Antibody Fv design against a putative phage metallopeptidase domain-containing protein

The target was a putative phage metallopeptidase domain-containing protein, with this sequence: MRVRSVAKRVKFEFESAEDVKERIHEIVNKLDLGHVDVINVYCVRSTGSGARAYARIWGLSKIFQFAAGFKPTYVIEVLSHYYDKLSEEEKIKVLIHELMHIPKTFSGALKPHSGKHHRINSREVNKLFQQYMEVDL

The starting antibody, numbered sequentially along each of VH and VL, was: VH: QVQLVQSGAEVKKPGASVKVSCKASGYTFTSYYINWVRQATGQGLEWMGWISPDGDFKGYAQKFQGRVTMTRNTSISTAYMELSSLRSEDTAVYYCARDEFKFWSFYFDYWGQGTTVTVSS VL: QSVLTQPPSVSAAPGQKVTISCSGSSSNIGNYGVSWYQQLPGTAPKLLIYDDNERPSGIPDRFSGSKSGTSATLGITGLQTGDEADYYCGTPDSRPDDSFVFGGGTKLTVL

Predicted structure:
């Protein structure tokens, strides 16, 4: 009996990402992001996703907060296929980028990449990364 | 000296298929996406889709879904685009383009020279 | 019909300045970086600007890009006859996710 060829694609799954959670706490502390309620920021790792992203951030919409009595909440998802191949420096930059989507109100809403008074791009991420590195003495 | 060198011009009849190749050199082929873009005579650029660096994932423009297949052979640094069920409207120049996927960026920094595909009876 | 709207043509004299607009929506320009491409007659497109306002190596600083809201602009100063070309804006789109869209193109004439 011939063994069937192994399917190339991995089944889509989530798991808790404690390594990412630890990095988020460190980044928030070093960058003094006082508006980020780290207790209500959850971190997951996805496997088998086809999305073109290193990471994504999810905000709990206000309708769910109201209806179910939840606090404002965010989820940072890292996509294992891309994220796990990054250097340590690159991982930190990716997570800084996701945190930049969290508004000062910590409302469950997300800031777009470009807005009236802000920009989330490589240049702004690199500025925050340099600040992060300067605290690491 | 990044280069993308495409296969030569093709003349096809309606209903046939065409497969265009794009051979990359001067960079790490498995670190970049390859996109395909076409341009009919006197018309604008039309994005067709992309294939991921390892070939595991593909994103096709809705217009071409079901007719286009994008593949790559990493051992010879070559990407392919196959378009089936050809119509006269598919007469165009077909470009491959390299895409630096980095920190939410999506743009085409190097392009192939183009491959003319003519569909006529 | 292109998702991104560009003027069909613009013209200016040598040495002058011209701007080319690119109008989109919140699903594309409002959310992602804009790139600009020059296509000289009979040639493949060439990247001029990426991430709204960045120039790749070898692109002179008389080419500039900017963005406000869902609208992007390519600026060209010190116009030369060699700048006669078609110019395209392009950006990712979230409708659907992971897609890319081009503007319809703008023909620049230098008179």

Every structure, gain, loss and neutral effect described here was estimated by computation, and none was measured.

Round 1 tried VH F106W in CDR-H3, where the phenylalanine rested against target R52. The change was predicted to be tolerated, and the starting design remained the template. Tryptophan kept the R52 contact, suggesting that either aromatic ring could lie against the arginine. Contacts gained elsewhere, including a salt bridge from VH D54 to target K85, brought no clear benefit.

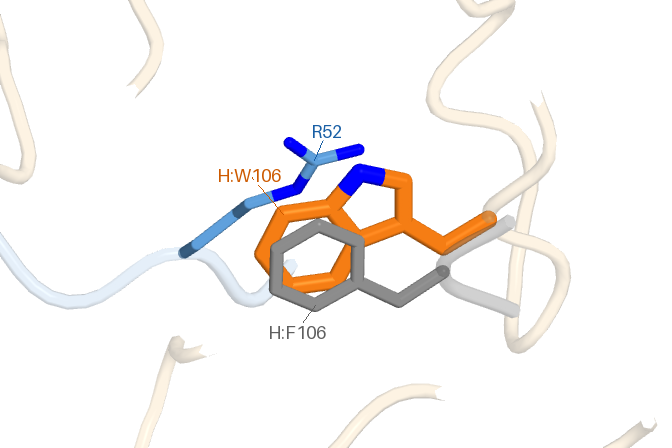
VH F106W is shown beside target R52, with the old side chain gray, the new one orange and the target blue. Here and below, any dashes link polar atoms that lie close in one sampled model; the text counts only contacts that most of the models share.

Round 2 combined VH F103R + VL D98G. VH F103 had lain against the helical target residues E90, K93 and V94, while VL D98 in CDR-L3 touched target R52 and hydrogen-bonded to its backbone. The calculation strongly disfavored the pair, and it was dropped. No reliable binding arrangement emerged. Placing a positive charge near target K93 or removing a partner of R52 could each have been responsible.

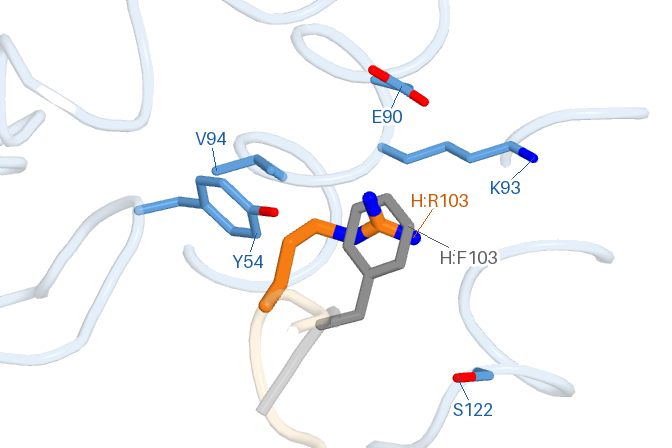
VH F103R is shown with target Y54, E90, K93, V94 and S122.

Round 3 introduced VH K102N + VH F106Q + VL E54K. The old residues had, respectively, grazed target Y54, leaned on target R52 and formed a salt bridge with target R123. This set was predicted to impair binding severely and was discarded. The complex could not be modelled with confidence. Loss of the ring beside R52 and repulsion from R123 were plausible causes, though they could not be separated.

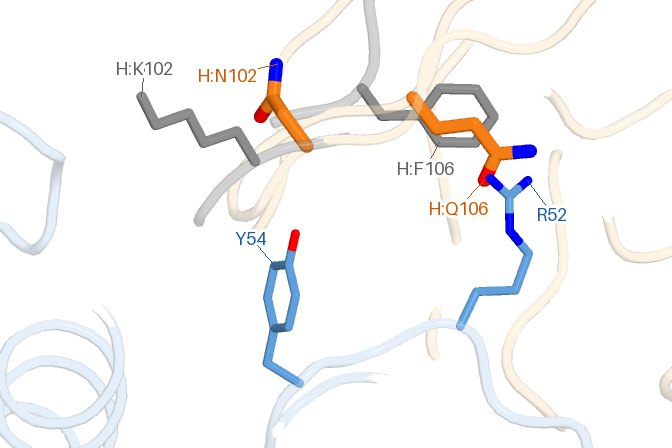
VH F106Q and VH K102N appear with target R52 and Y54.

Round 4 made the CDR-H3 change VH W104V. The tryptophan had contacted target H97 and V125 and formed a hydrogen bond to H97. Valine was predicted to improve binding and entered the template. It sat against target H97, H113 and N121, and the antibody shifted: VH F103 left target E90 and gained S122 and V125, while VH D54 paired with target K85. The smaller side chain probably allowed a fit worth more than the lost hydrogen bond.

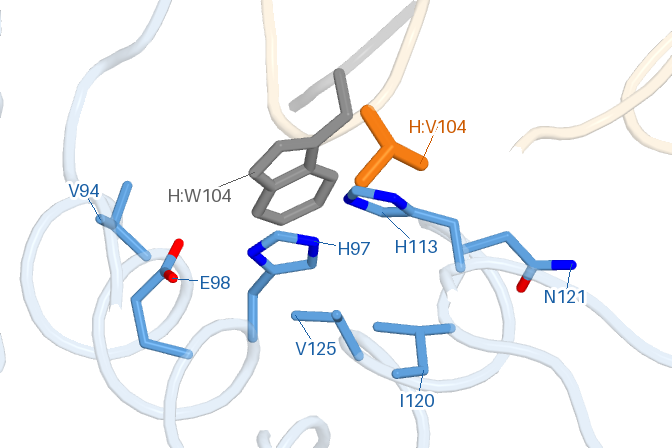
VH W104V is shown among target residues including H97, H113, N121 and V125.

Round 5 tested VH Y33F + VH F57Y. In CDR-H1, Y33 had touched target R52 and hydrogen-bonded to target Y82; in CDR-H2, F57 had covered target S49, G50 and H81. The pair was favored by the calculation and carried forward. VH F33 packed against both R52 and Y82, VH Y57 additionally reached target A7, and VH D56 gained a backbone-to-backbone hydrogen bond with target K8. Broader contact may have explained the gain, but neither change was tested alone.

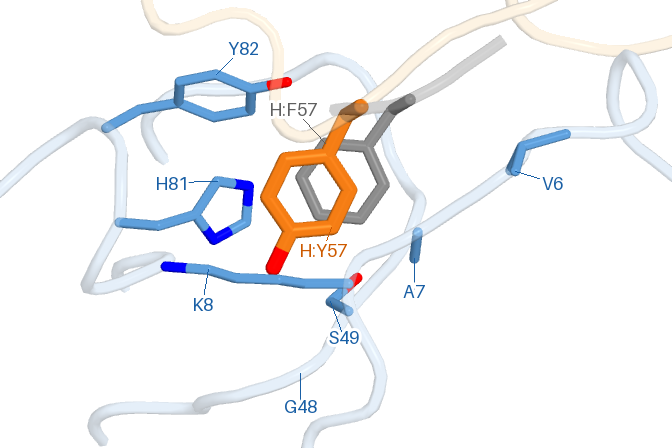
VH F57Y is shown with target residues including A7, K8, S49 and H81.

In round 6, VH F106P replaced the ring lying against target R52. Proline was predicted to be damaging, so the template kept phenylalanine. Contact with R52 survived and VL D51 gained a hydrogen bond to target S122, but VH F101 lost target Y82 and VH V104 lost target H113. Proline restricts the backbone, and it may have bent CDR-H3 enough to displace these neighbors.

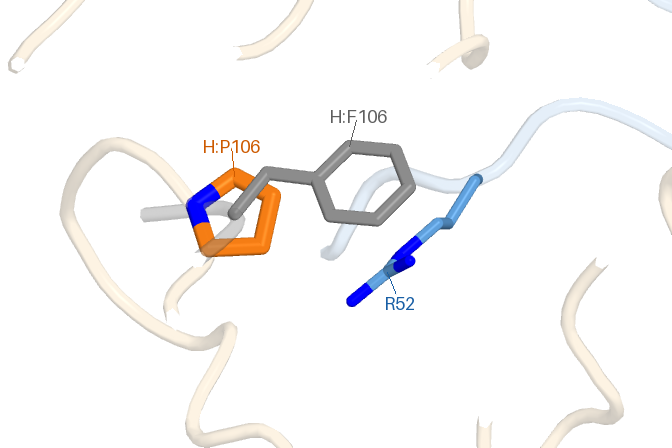
VH F106P is shown next to target R52.

Round 7 tried VL P96M in CDR-L3, where proline nestled against target M1, R2 and V3. The calculation disfavored methionine, and it was not retained. It found no lasting contact, and VH W47 and VH D56 lost their hold on target V3 and K8, respectively. Here the rigidity of proline probably helped shape a surface for the target's N-terminal segment.

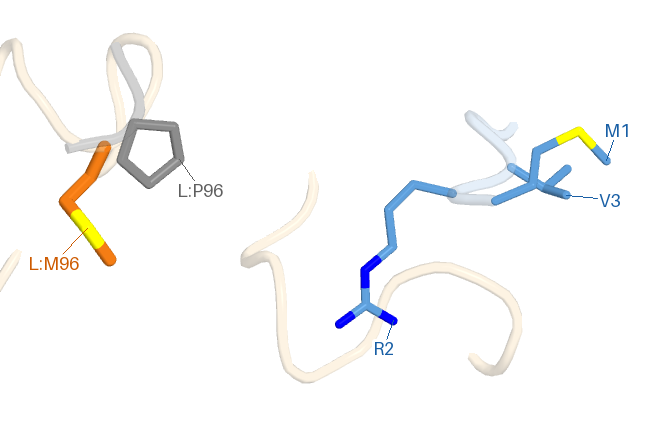
VL P96M appears with target M1, R2 and V3.

Round 8 made VL S94Y in the same loop, at a serine that only brushed target M1. The change was predicted to be highly damaging and was set aside. Tyrosine made no persistent contact, VL P96 lost target M1 and V3, and the backbone bond between VH D56 and target K8 disappeared. A bulky ring may have disturbed the loop, which would explain how a marginal contact position could matter so much.

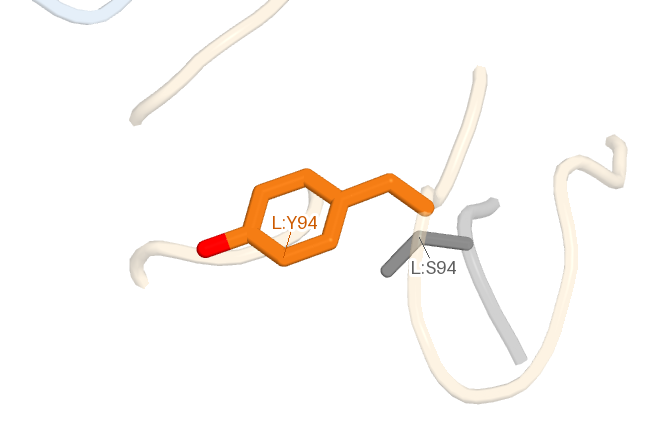
VL S94Y is shown with no target residue close enough to draw.

Round 9 combined VH V104W + VL E54K + VL D97R. The valine had touched target H97 and H113, the glutamate had paired with target R123, and the aspartate had contacted target R2 while its backbone bonded to those of M1 and V3. Binding was predicted to be impaired, and the template stood. Tryptophan met target H97 and V125, lysine had no stable partner, and arginine lay near the similarly charged target R56. Restored bulk, a broken salt bridge and repulsion could all have contributed.

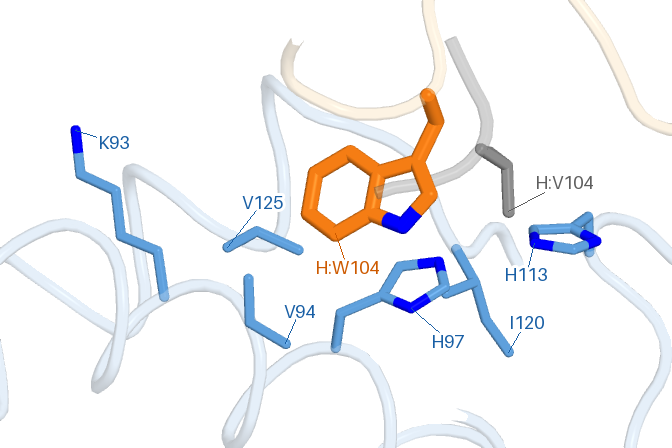
VH V104W is shown among target residues including H97, H113 and V125.

Round 10 tested VL D97Q, again at the aspartate lying along target M1, R2 and V3. The calculation was indifferent to this change, and aspartate stayed. Glutamine preserved the same contacts, while VH W50 and VH Y60 reached target V3 and V6, respectively. Because the hydrogen bonds at VL 97 came from the backbone, its negative charge was probably dispensable.

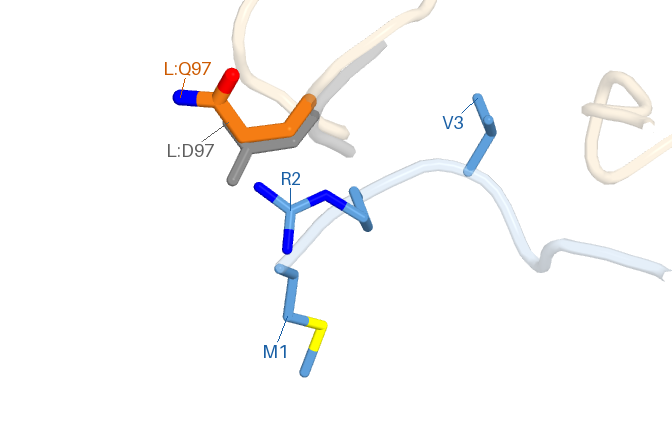
VL D97Q is shown alongside target M1, R2 and V3.

Round 11 introduced VH V104T, where valine contacted target H97 and H113. Threonine was predicted to leave binding about the same and was not adopted. It kept H113 but lost H97, and the backbone bond from VH D56 to target K8 also went. Threonine and valine have similar branched shapes, so compactness seemed to matter more here than a purely nonpolar surface.

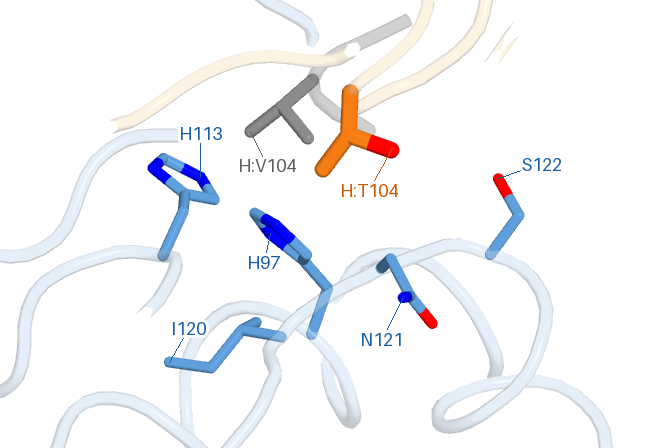
VH V104T appears with target H97, H113, I120, N121 and S122.

Round 12 paired VH W50Q + VL D98W. Both old residues had flanked target R52, with the aspartate also bonding to its backbone. The pair was heavily disfavored by the calculation and left behind. No dependable placement of the antibody was found. Removing a large ring from one side of the arginine and adding one on another may have spoiled its pocket, although the blame could not be divided.

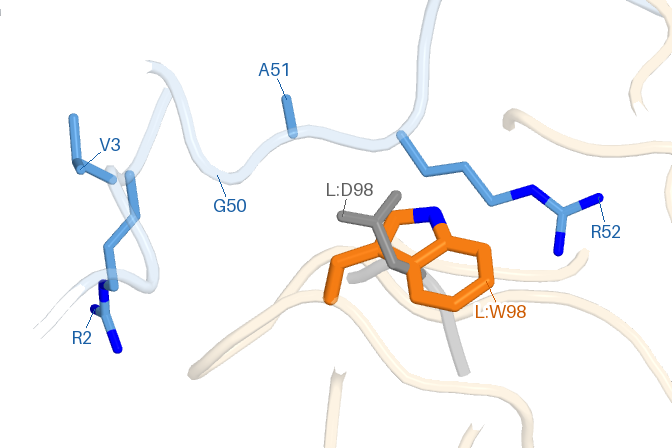
VL D98W is shown with target R2, V3, G50, A51 and R52.

Round 13 brought together VH F101L + VH F106W + VL N53D. VH F101 had contacted target R52, A53, Y54 and Y82, with a hydrogen bond from its backbone to Y54. VH F106 had rested on R52, and VL N53 in CDR-L2 had no regular partner. The set was predicted to be advantageous and became the template. Leucine and tryptophan preserved their predecessors' contacts, VL D53 formed a salt bridge with target R123, and VL N31 gained packing against target H113. The new charge pair was a plausible source of the gain, but it was never isolated.

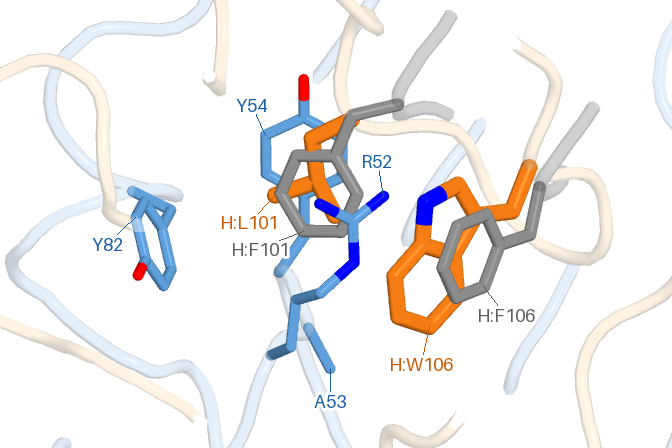
VH F101L and VH F106W are shown with target R52, A53, Y54 and Y82.

Round 14 tried VL D98Y. The aspartate had touched target A51 and R52 and hydrogen-bonded to the R52 backbone. Tyrosine was predicted to be tolerated, without a gain, so the template was unchanged. Only the packing against R52 remained. The hydrogen bond therefore seemed unnecessary in this template, and the acceptance of a large ring hinted, without proving it, that VH W50Q had mattered in round 12.

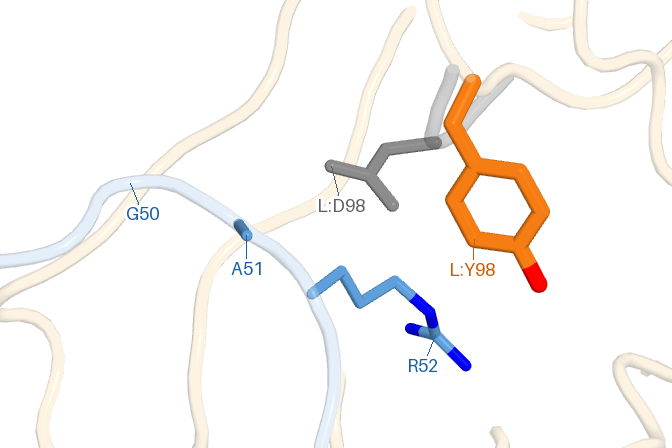
VL D98Y appears beside target G50, A51 and R52.

Round 15 combined VH F103Q + VL G30T + VL N31S. The phenylalanine had lain against target K93, V94, H97 and V125. In CDR-L1, the G30 backbone had bonded to target S114, and N31 had held target H113 through packing and hydrogen bonds. The predicted effect was neutral, and none of the changes was kept. Glutamine touched target V94 and H97 and hydrogen-bonded to E98 and the V94 backbone. Both new VL residues only skimmed the target, and VH V104 lost H97. Gains in one loop may have offset losses in the other.

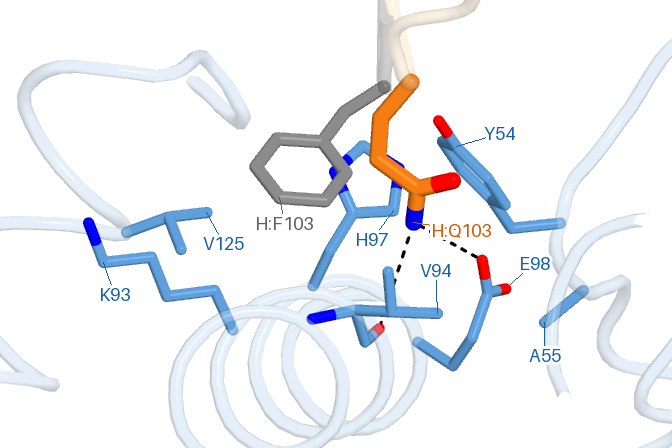
VH F103Q is shown among target residues including K93, V94, H97 and E98.

Round 16 made VH F103I, replacing the same ring against target K93, V94, H97 and V125. The calculation favored isoleucine, and it was kept. It retained K93, V94 and H97, and VH S105 gained a hydrogen bond to target S122, although VH D54 lost a hydrogen bond to target H81 and VH V104 lost target H113. A smaller hydrophobic side chain may have seated the loop better on the helix, but the contacts alone did not settle the reason.

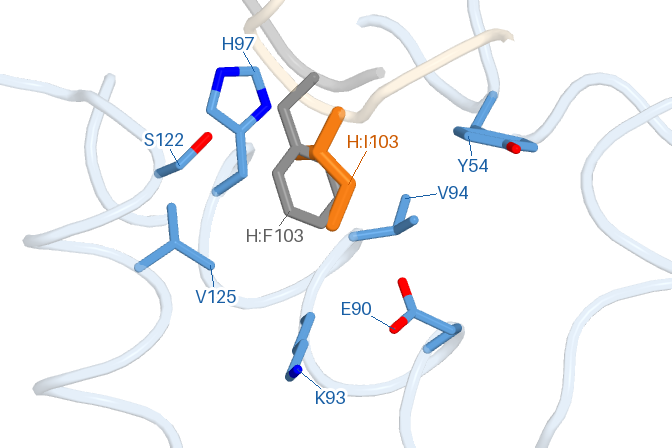
VH F103I is shown with target residues including K93, V94, H97 and S122.

That design was the best overall, with a confidently modelled interface and predicted binding far better than at the start. It carried VH Y33F + F57Y + F101L + F103I + W104V + F106W and VL N53D, giving this sequence: VH: QVQLVQSGAEVKKPGASVKVSCKASGYTFTSYFINWVRQATGQGLEWMGWISPDGDYKGYAQKFQGRVTMTRNTSISTAYMELSSLRSEDTAVYYCARDELKIVSWYFDYWGQGTTVTVSS VL: QSVLTQPPSVSAAPGQKVTISCSGSSSNIGNYGVSWYQQLPGTAPKLLIYDDDERPSGIPDRFSGSKSGTSATLGITGLQTGDEADYYCGTPDSRPDDSFVFGGGTKLTVL

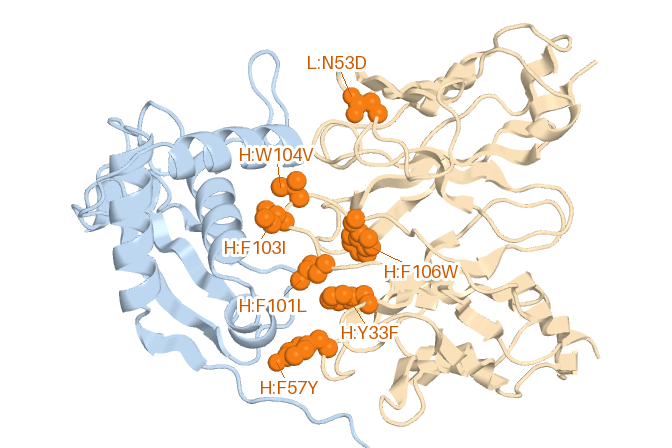
The whole final complex is shown with the target pale blue, the antibody pale orange and side chains that differ from the start as orange spheres.

Taken together, the predictions favored enclosing target R52 with aromatic side chains at VH 33, 50 and 106, a hydrophobic one at VH 101, and a salt bridge from VH D99. VL 98 completed this site and accepted aspartate or tyrosine. Nearby, a ring at VH 57 covered target G48 to G50 and H81. Around target K93, V94 and H97, the preference was for compact branched residues, with isoleucine at VH 103 and valine or threonine at VH 104. The favored design also offered acidic residues at VL 53 and 54 to target R123, and hydrogen bonds from VL N31 to target H113.

The predictions argued against tryptophan at VH 104, proline at VH 106, and the larger replacements tried at VL S94 and P96, which probably supported the shape of CDR-L3. With less certainty, since these changes came only in groups, they also argued against stripping the rings from VH 50 or 106 and against placing positive charges near target K93, R56 or R123.